# A minibinder against a phage baseplate protein

The surface that the binder covered on its target, a phage baseplate protein, centred on the exposed face of a helix, with a strand along one side and polar loops nearby. The binder, a helical protein of 70 residues, laid its first and third helices against this face. Nothing was measured: every structure and outcome described here was a computed prediction.

Target sequence: MVIGMCRKTGRTITGWDQFISRVTQVMTTYISARNKVRGFGSQLPATLSLNTNNATLALIQTYAMGAFMNPSNGLEDFEPSRVVAERTQNGTSVTFYGKWNGRVVDPFTIELPQAA

Starting binder sequence: SEFSPKALYRVMKMIWAKQEEEKEKDLTEEEVLDLMREAIDEEEDEELREELSELYKAFLEAAERRKKNN

Backbone model:
Amino acid sequence: MVIGMCRKTGRTITGWDQFISRVTQVMTTYISARNKVRGFGSQLPATLSLNTNNATLALIQTYAMGAFMNPSNGLEDFEPSRVVAERTQNGTSVTFYGKWNGRVVDPFTIELPQAA
Amino acid sequence: SEFSPKALYRVMKMIWAKQEEEKEKDLTEEEVLDLMREAIDEEEDEELREELSELYKAFLEAAERRKKNN
């Protein structure tokens, strides 16, 4: 059940869409552990490979979950409870489960491109 | 390919804590694997310990793949 989305105020899609955009930017922007400020991004882009398998999916799930621990990413409005990574035709999809602003929301998916 | 959030967060917490301790230096793949082995040895919950062991195997396999791709 989607409980975080409401169009009654005329601004509801903007809040959720903005959140999805933030998650997408974090998951697709590389940042190494050597960044002293622990800047914006995640280690997720470095784990993507041409040959996705269970081992790579496990790393993707680990680093995707870890991206929510980086306070520079500004994702504290979401509390993840589960992350599932799956192989797709064009790369990898990552589905997030959890609470947004304290309410359970429908799972949502971010598509990650594979290296050409 | 299914890991509980407890296992995933356990691994990330250890990596982050170690990076903070090492003054934000990157950890080598071997250092990450060592941290995971320590977590497995310390974990008293048999189910979580088994899940951490599977995560360890996945991290090890991914490290081996990167060596072959280079």

In the starting design, binder L8, Y9, V11, M12 and W16 on helix 1 covered the target from Q61 to N70, while helix 3 rested on target A55, L59 and T62. Each new design was made from the best so far, called the working design, and compared with it.

## The target's central helix and the adjoining loop

With L to V at position 8 and F to L at position 59, the binder was predicted to bind less readily. Binder L8 had rested against target Q61, T62 and M65, and binder F59 against target L59 and T62. The variant could not be placed reliably. Smaller side chains may have left gaps around target T62, though neither edit was tested alone.

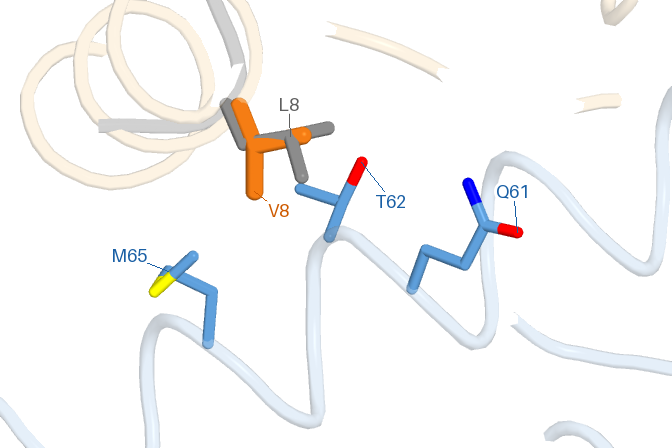
L to V at binder position 8 beside target Q61, T62 and M65, with the old side chain gray, the new one orange and the target's residues blue. Dashes in these pictures mark polar contacts in a single prediction; the text goes by what most predictions agree on, which may be fewer bonds.

The design carrying W to I at position 16 and A to W at position 62 was predicted to underperform the working design. Binder W16 had covered target M69 and N70, and binder A62 had met target L59. One edit removed a broad ring and the other added one, but without a dependable binding mode their effects remained unclear.

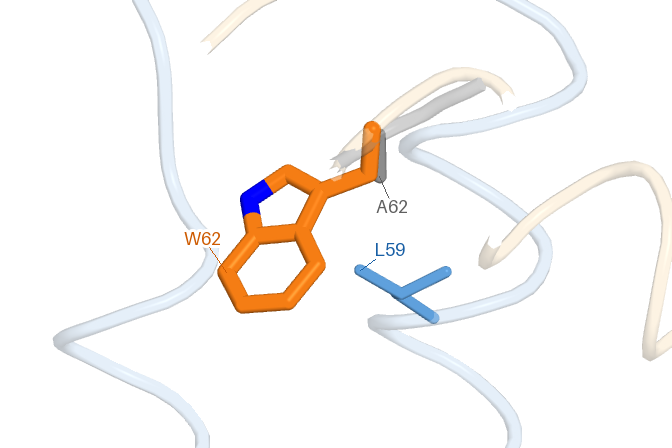
A to W at binder position 62 near target L59, with the variant laid onto the earlier design's pose.

E to Q at position 24 probably made a worse binder, according to the prediction. This loop glutamate had only grazed target R34, N35, K36 and R38, and the variant's placement was uncertain. Lost attraction to that basic patch was one possibility, but such faint contacts did not establish a need for charge.

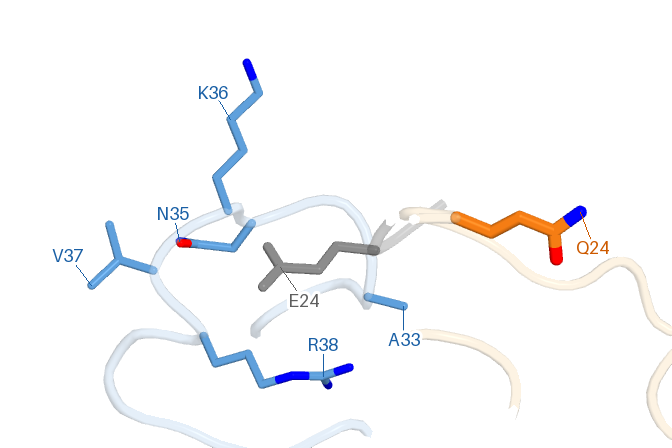
E to Q at binder position 24 near target A33, N35, K36, V37 and R38, with the variant overlaid on the earlier pose.

The model suggested that A to W at position 58 hindered recognition of the target. The binder's alanine, on helix 3, had sat against target A55, and no convincing arrangement emerged with tryptophan. A site that accommodated a methyl group may have lacked room for an indole.

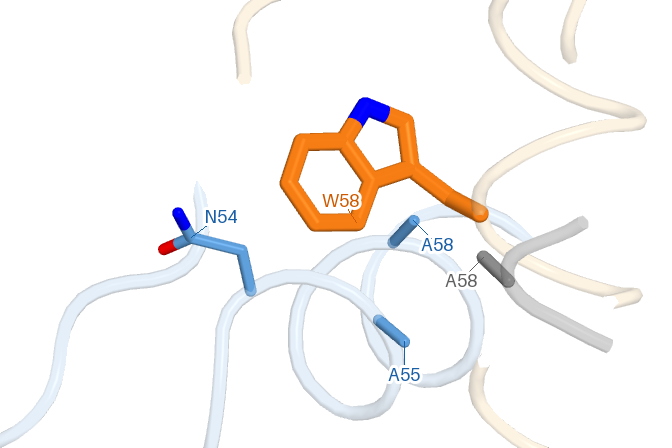
A to W at binder position 58 beside target N54, A55 and A58.

When L to F at position 55 and E to K at position 61 were introduced, the complex was predicted to be weaker. On helix 3, binder L55 had brushed target A58 and T62, while binder E61 had leaned on target A55. The new contacts were too uncertain to show whether added bulk or reversed charge was responsible.

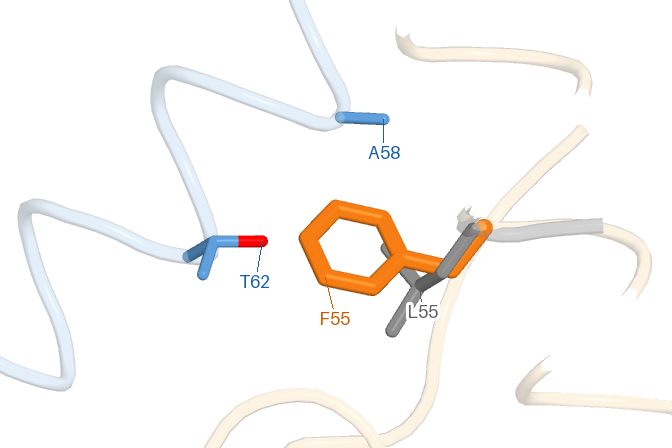
L to F at binder position 55 near target A58 and T62, with the variant overlaid on the earlier pose.

After W to D at position 16, the binder was expected to engage the target less readily. Tryptophan had lain over target M69 and N70, whereas the aspartate variant had no well-defined placement. A short, charged side chain was presumably a poor substitute for a broad ring beside methionine.

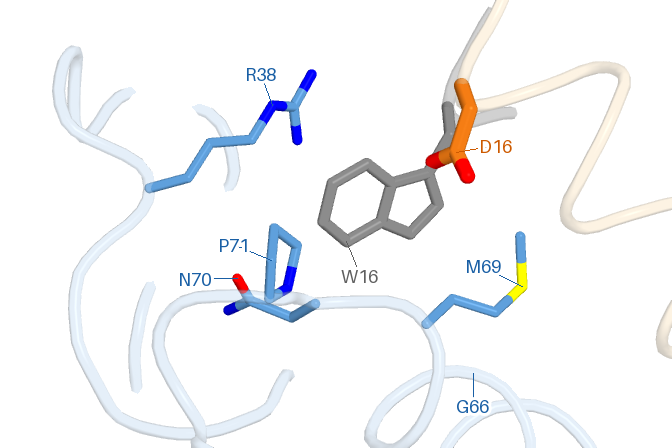
W to D at binder position 16 near target R38, G66, M69, N70 and P71, with the variant overlaid on the earlier pose.

Combining L to F at position 8 with E to L at position 20 gave a design predicted to fall far below the working design. Binder L8 had fitted among target Q61, T62 and M65, while binder E20 had no consistent partner. Crowding by phenylalanine was plausible, but the variant's position was unresolved, and removing a charge from helix 1 could also have mattered.

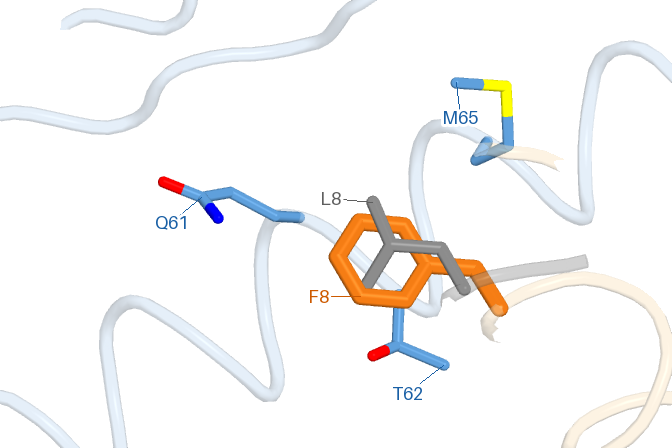
L to F at binder position 8 beside target Q61, T62 and M65.

Q to A at position 19 was, by prediction, probably a change for the worse. The glutamine, on helix 1, had formed a hydrogen bond with target R38, which alanine's side chain could not supply. That loss may have contributed, although no trustworthy complex was obtained. The starting sequence remained the working design.

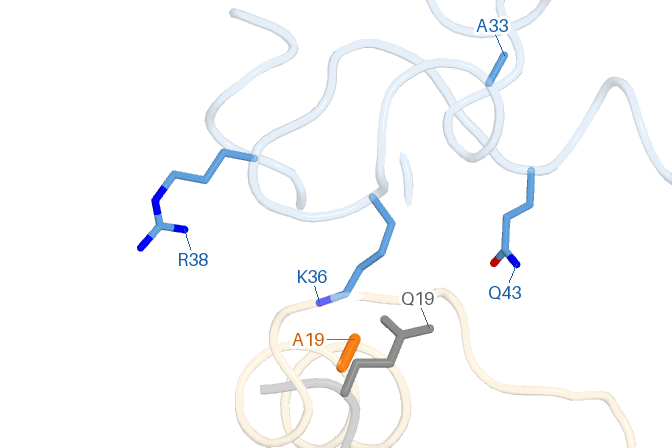
Q to A at binder position 19 beside target A33, K36, R38 and Q43.

## The edges of the interface

The model indicated that R to E at position 65 enhanced recognition of the target. Arginine, late in helix 3, had scarcely reached target N51 and N53, whereas glutamate formed hydrogen bonds with both. Binder R66 also came to rest on target L50. A carboxylate, as a good hydrogen bond acceptor, probably suited these asparagines. The edit was carried forward.

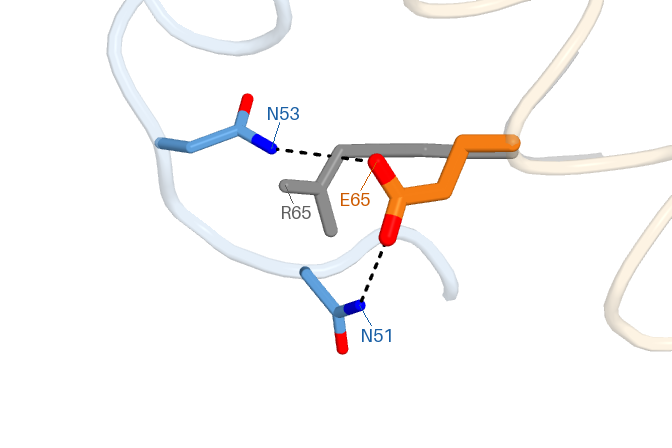
R to E at binder position 65 beside target N51 and N53.

With Y to R at position 9 and D to E at position 26 introduced, the modelled complex was tighter. Arginine kept tyrosine's packing against target M65 and M69, plausibly through its long aliphatic stem. Binder D26, in a loop, had by this stage only skimmed target Y30 and S32, while the longer glutamate hydrogen-bonded to Y30 and touched target A33. Extra reach may have helped, but the edits were not separated. Both entered the working design.

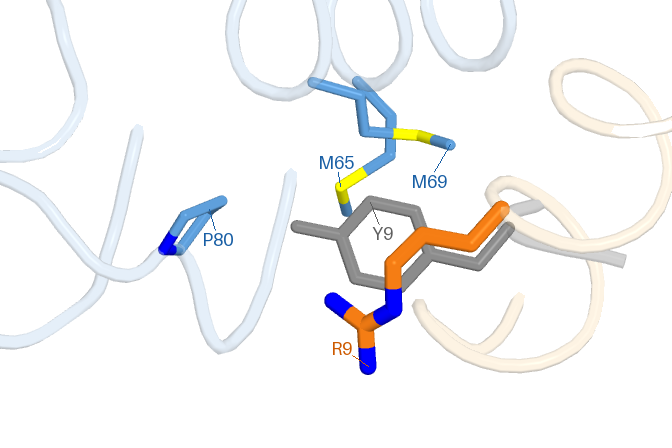
Y to R at binder position 9 beside target M65, M69 and P80.

Given E to G at position 24 and A to P at position 58, the binder was predicted to bind more readily. Glycine made only glancing contact with target A33 and R34, and proline sat on target N54 where alanine had met target A55.

The whole binder also shifted. Its F3 gained packing with target Q61, its I15 with target Y63 and its Q19 with target A33. In exchange, binder W16 left target N70, F59 left target T62 and A62 left target L59. Glycine's flexibility and proline's constrained backbone may together have reseated the helices. Both edits were kept.

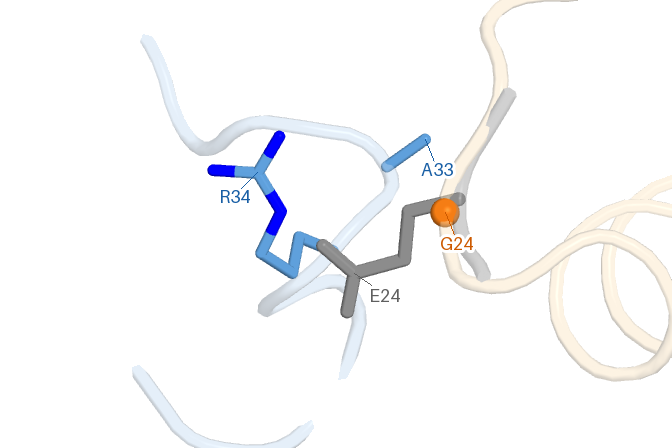
E to G at binder position 24 near target A33 and R34, with the old binder laid onto the new pose.

The design with E to D at position 2 and A to V at position 62 was predicted to underperform by a wide margin. Aspartate, near the binder's N terminus, kept the salt bridge to target R82 but lost target V84. Valine pressed on target A55, which alanine had hardly touched. Binder E26 and P58 gained packing on target A33 and A58, but binder F3, I15 and F59 parted from target Q61, Y63 and A55, respectively. Either edit could have disturbed the fit, and neither was kept.

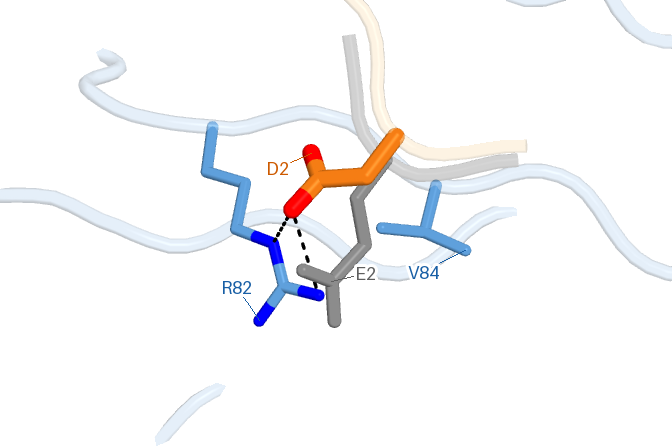
E to D at binder position 2 beside target R82 and V84.

## The binder's helices and flanking loops

F to Y at position 3 with K to G at position 23 was probably neutral, as modelled. Tyrosine covered target A58 and Q61 just as phenylalanine had. Glycine made a backbone hydrogen bond to target R34, which lysine had only brushed, but the pair brought no evident net benefit. The working design stayed as it was.

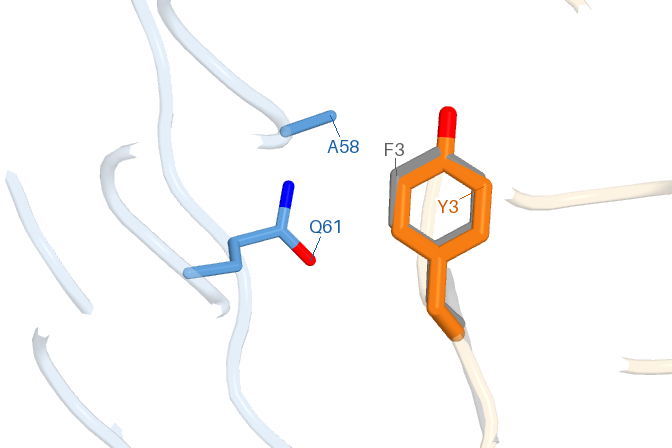
F to Y at binder position 3 beside target A58 and Q61.

According to the model, W to F at position 16 impaired recognition. In the working design, tryptophan hydrogen-bonded to target Q43 and lay over target G66 and M69, whereas phenylalanine met target V37 instead. Aromatic character alone was apparently insufficient, since the indole offered both a wider surface and an NH donor.

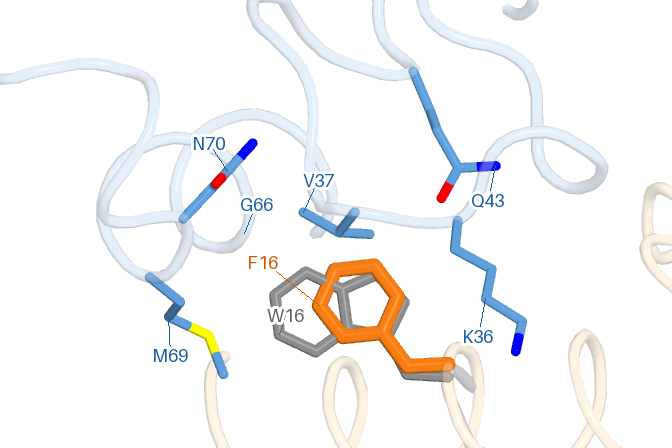
W to F at binder position 16 among target K36, V37, Q43, G66, M69 and N70.

When F to Y at position 3 was paired with L to K at position 60, the predicted strength of the complex was about the same. Tyrosine again preserved the packing on target A58 and Q61, and binder position 60, on helix 3, had no lasting target contact with either side chain. The added hydroxyl seemed tolerated, but neither edit was adopted.

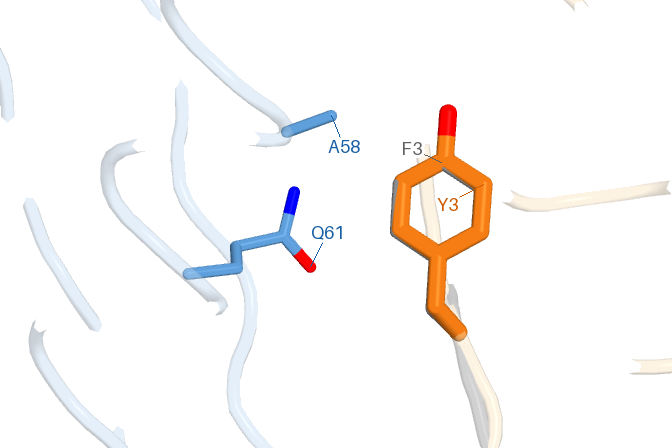
F to Y at binder position 3, shown with target A58 and Q61.

With M to N at position 12, the binder was expected to bind less readily. Methionine had spanned target T62, Y63, G66 and M69 in the middle of the site. Asparagine added a hydrogen bond to the backbone of target T62, but both it and binder I15 lost touch with target Y63. The polar bond apparently did not repay the lost hydrophobic packing.

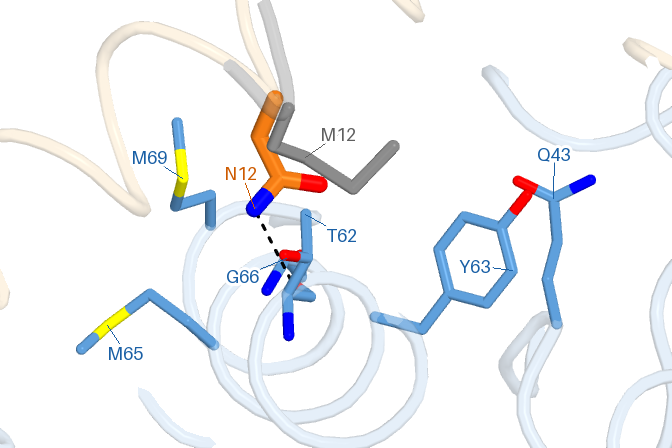
M to N at binder position 12 among target Q43, T62, Y63, M65, G66 and M69.

The combination of E to D at position 2 and L to Q at position 8 was predicted to trail far behind the working design. Aspartate again held target R82 without reaching V84. Glutamine hydrogen-bonded to target T62 but gave up leucine's packing on target Q61 and M65. Binder S1 and F3 also lost their hold on target Q61, and binder V11 on target T62. Gains elsewhere, including a salt bridge from binder E20 to target R38, seemingly could not offset this loosening near the binder's N terminus.

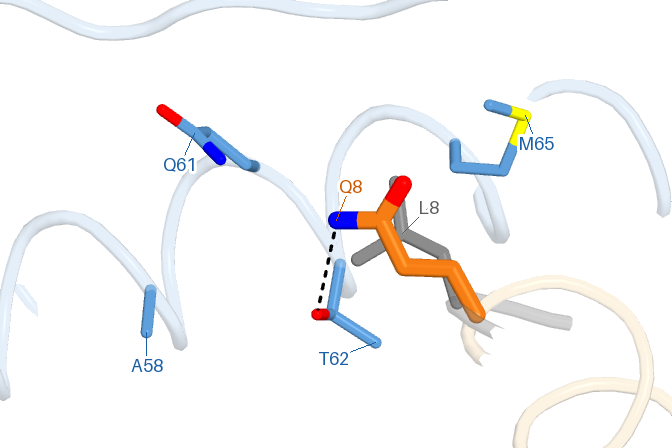
L to Q at binder position 8 beside target A58, Q61, T62 and M65.

E to D at position 26 with P to A at position 58 probably gave a poorer binder, as computed. Both edits restored starting residues. Aspartate bonded to the backbone of target A33 instead of to Y30, and alanine exchanged proline's packing on target N54 for faint contacts nearby. Much of the earlier contact shift reversed although binder G24 remained, suggesting that glycine alone did not sustain it.

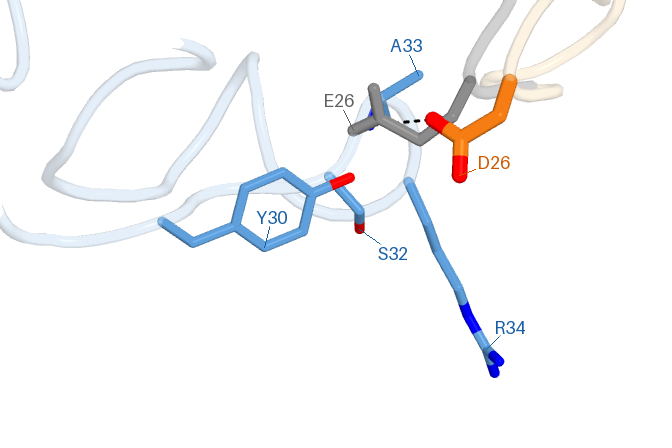
E to D at binder position 26 near target Y30, S32, A33 and R34, with the old binder laid onto the new pose.

The model suggested that R to I at position 9 with M to L at position 12 hindered recognition. Isoleucine retained contact with target M65 and M69, while leucine kept target T62, Y63 and G66 but missed M69. Binder V11 and K13 also came away from target T62 and M69, respectively. Branched leucine may have lacked methionine's reach, though isoleucine could have shared the blame.

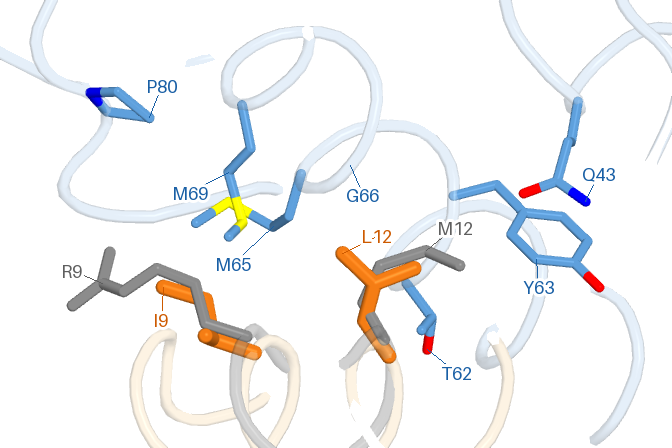
M to L at binder position 12 and R to I at position 9 among target Q43, T62, Y63, M65, G66, M69 and P80.

## The interface as a whole

The best design carried Y to R at position 9, E to G at position 24, D to E at position 26, A to P at position 58 and R to E at position 65. It was predicted to bind far better than the start, and its interface was modelled with confidence.

Final binder sequence: SEFSPKALRRVMKMIWAKQEEEKGKELTEEEVLDLMREAIDEEEDEELREELSELYKPFLEAAEERKKNN

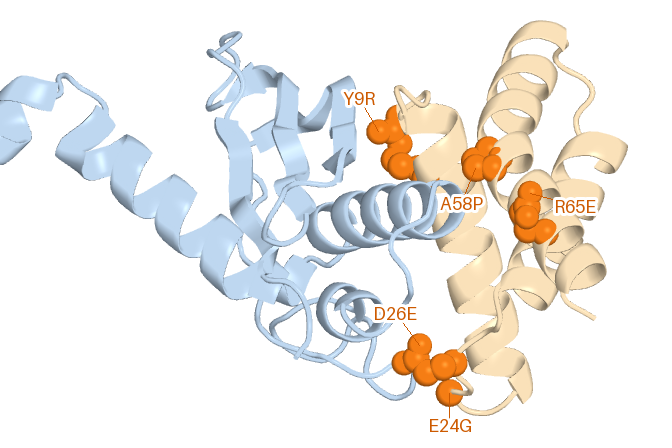
The whole final complex, with the target pale blue, the binder pale orange and the side chains that differ from the start as orange spheres.

The predictions favored a largely hydrophobic face against the target's central helix. Binder L8 covered target Q61, T62 and M65, flexible binder M12 stretched from target T62 to M69, and binder W16 combined broad packing with a hydrogen bond to target Q43. Binder F59 and an aromatic ring at position 3, either F or Y, extended this face.

At the edges, they favored glutamate at binder position 65, facing target N51 and N53. Binder E26, reaching target Y30, was favored together with R9, and binder P58, against target N54, together with G24, so that support applied to the pairs.

They disfavored smaller side chains at binder position 16, asparagine at 12 and tryptophan at 58, and in the starting design also alanine at 19 and glutamine at 24. Replacing binder L8, shortening E2 or enlarging A62 looked risky too, though each was tried only alongside another edit. Overall, the predictions favored adding hydrogen bonds at the rim while preserving the hydrophobic packing at the centre.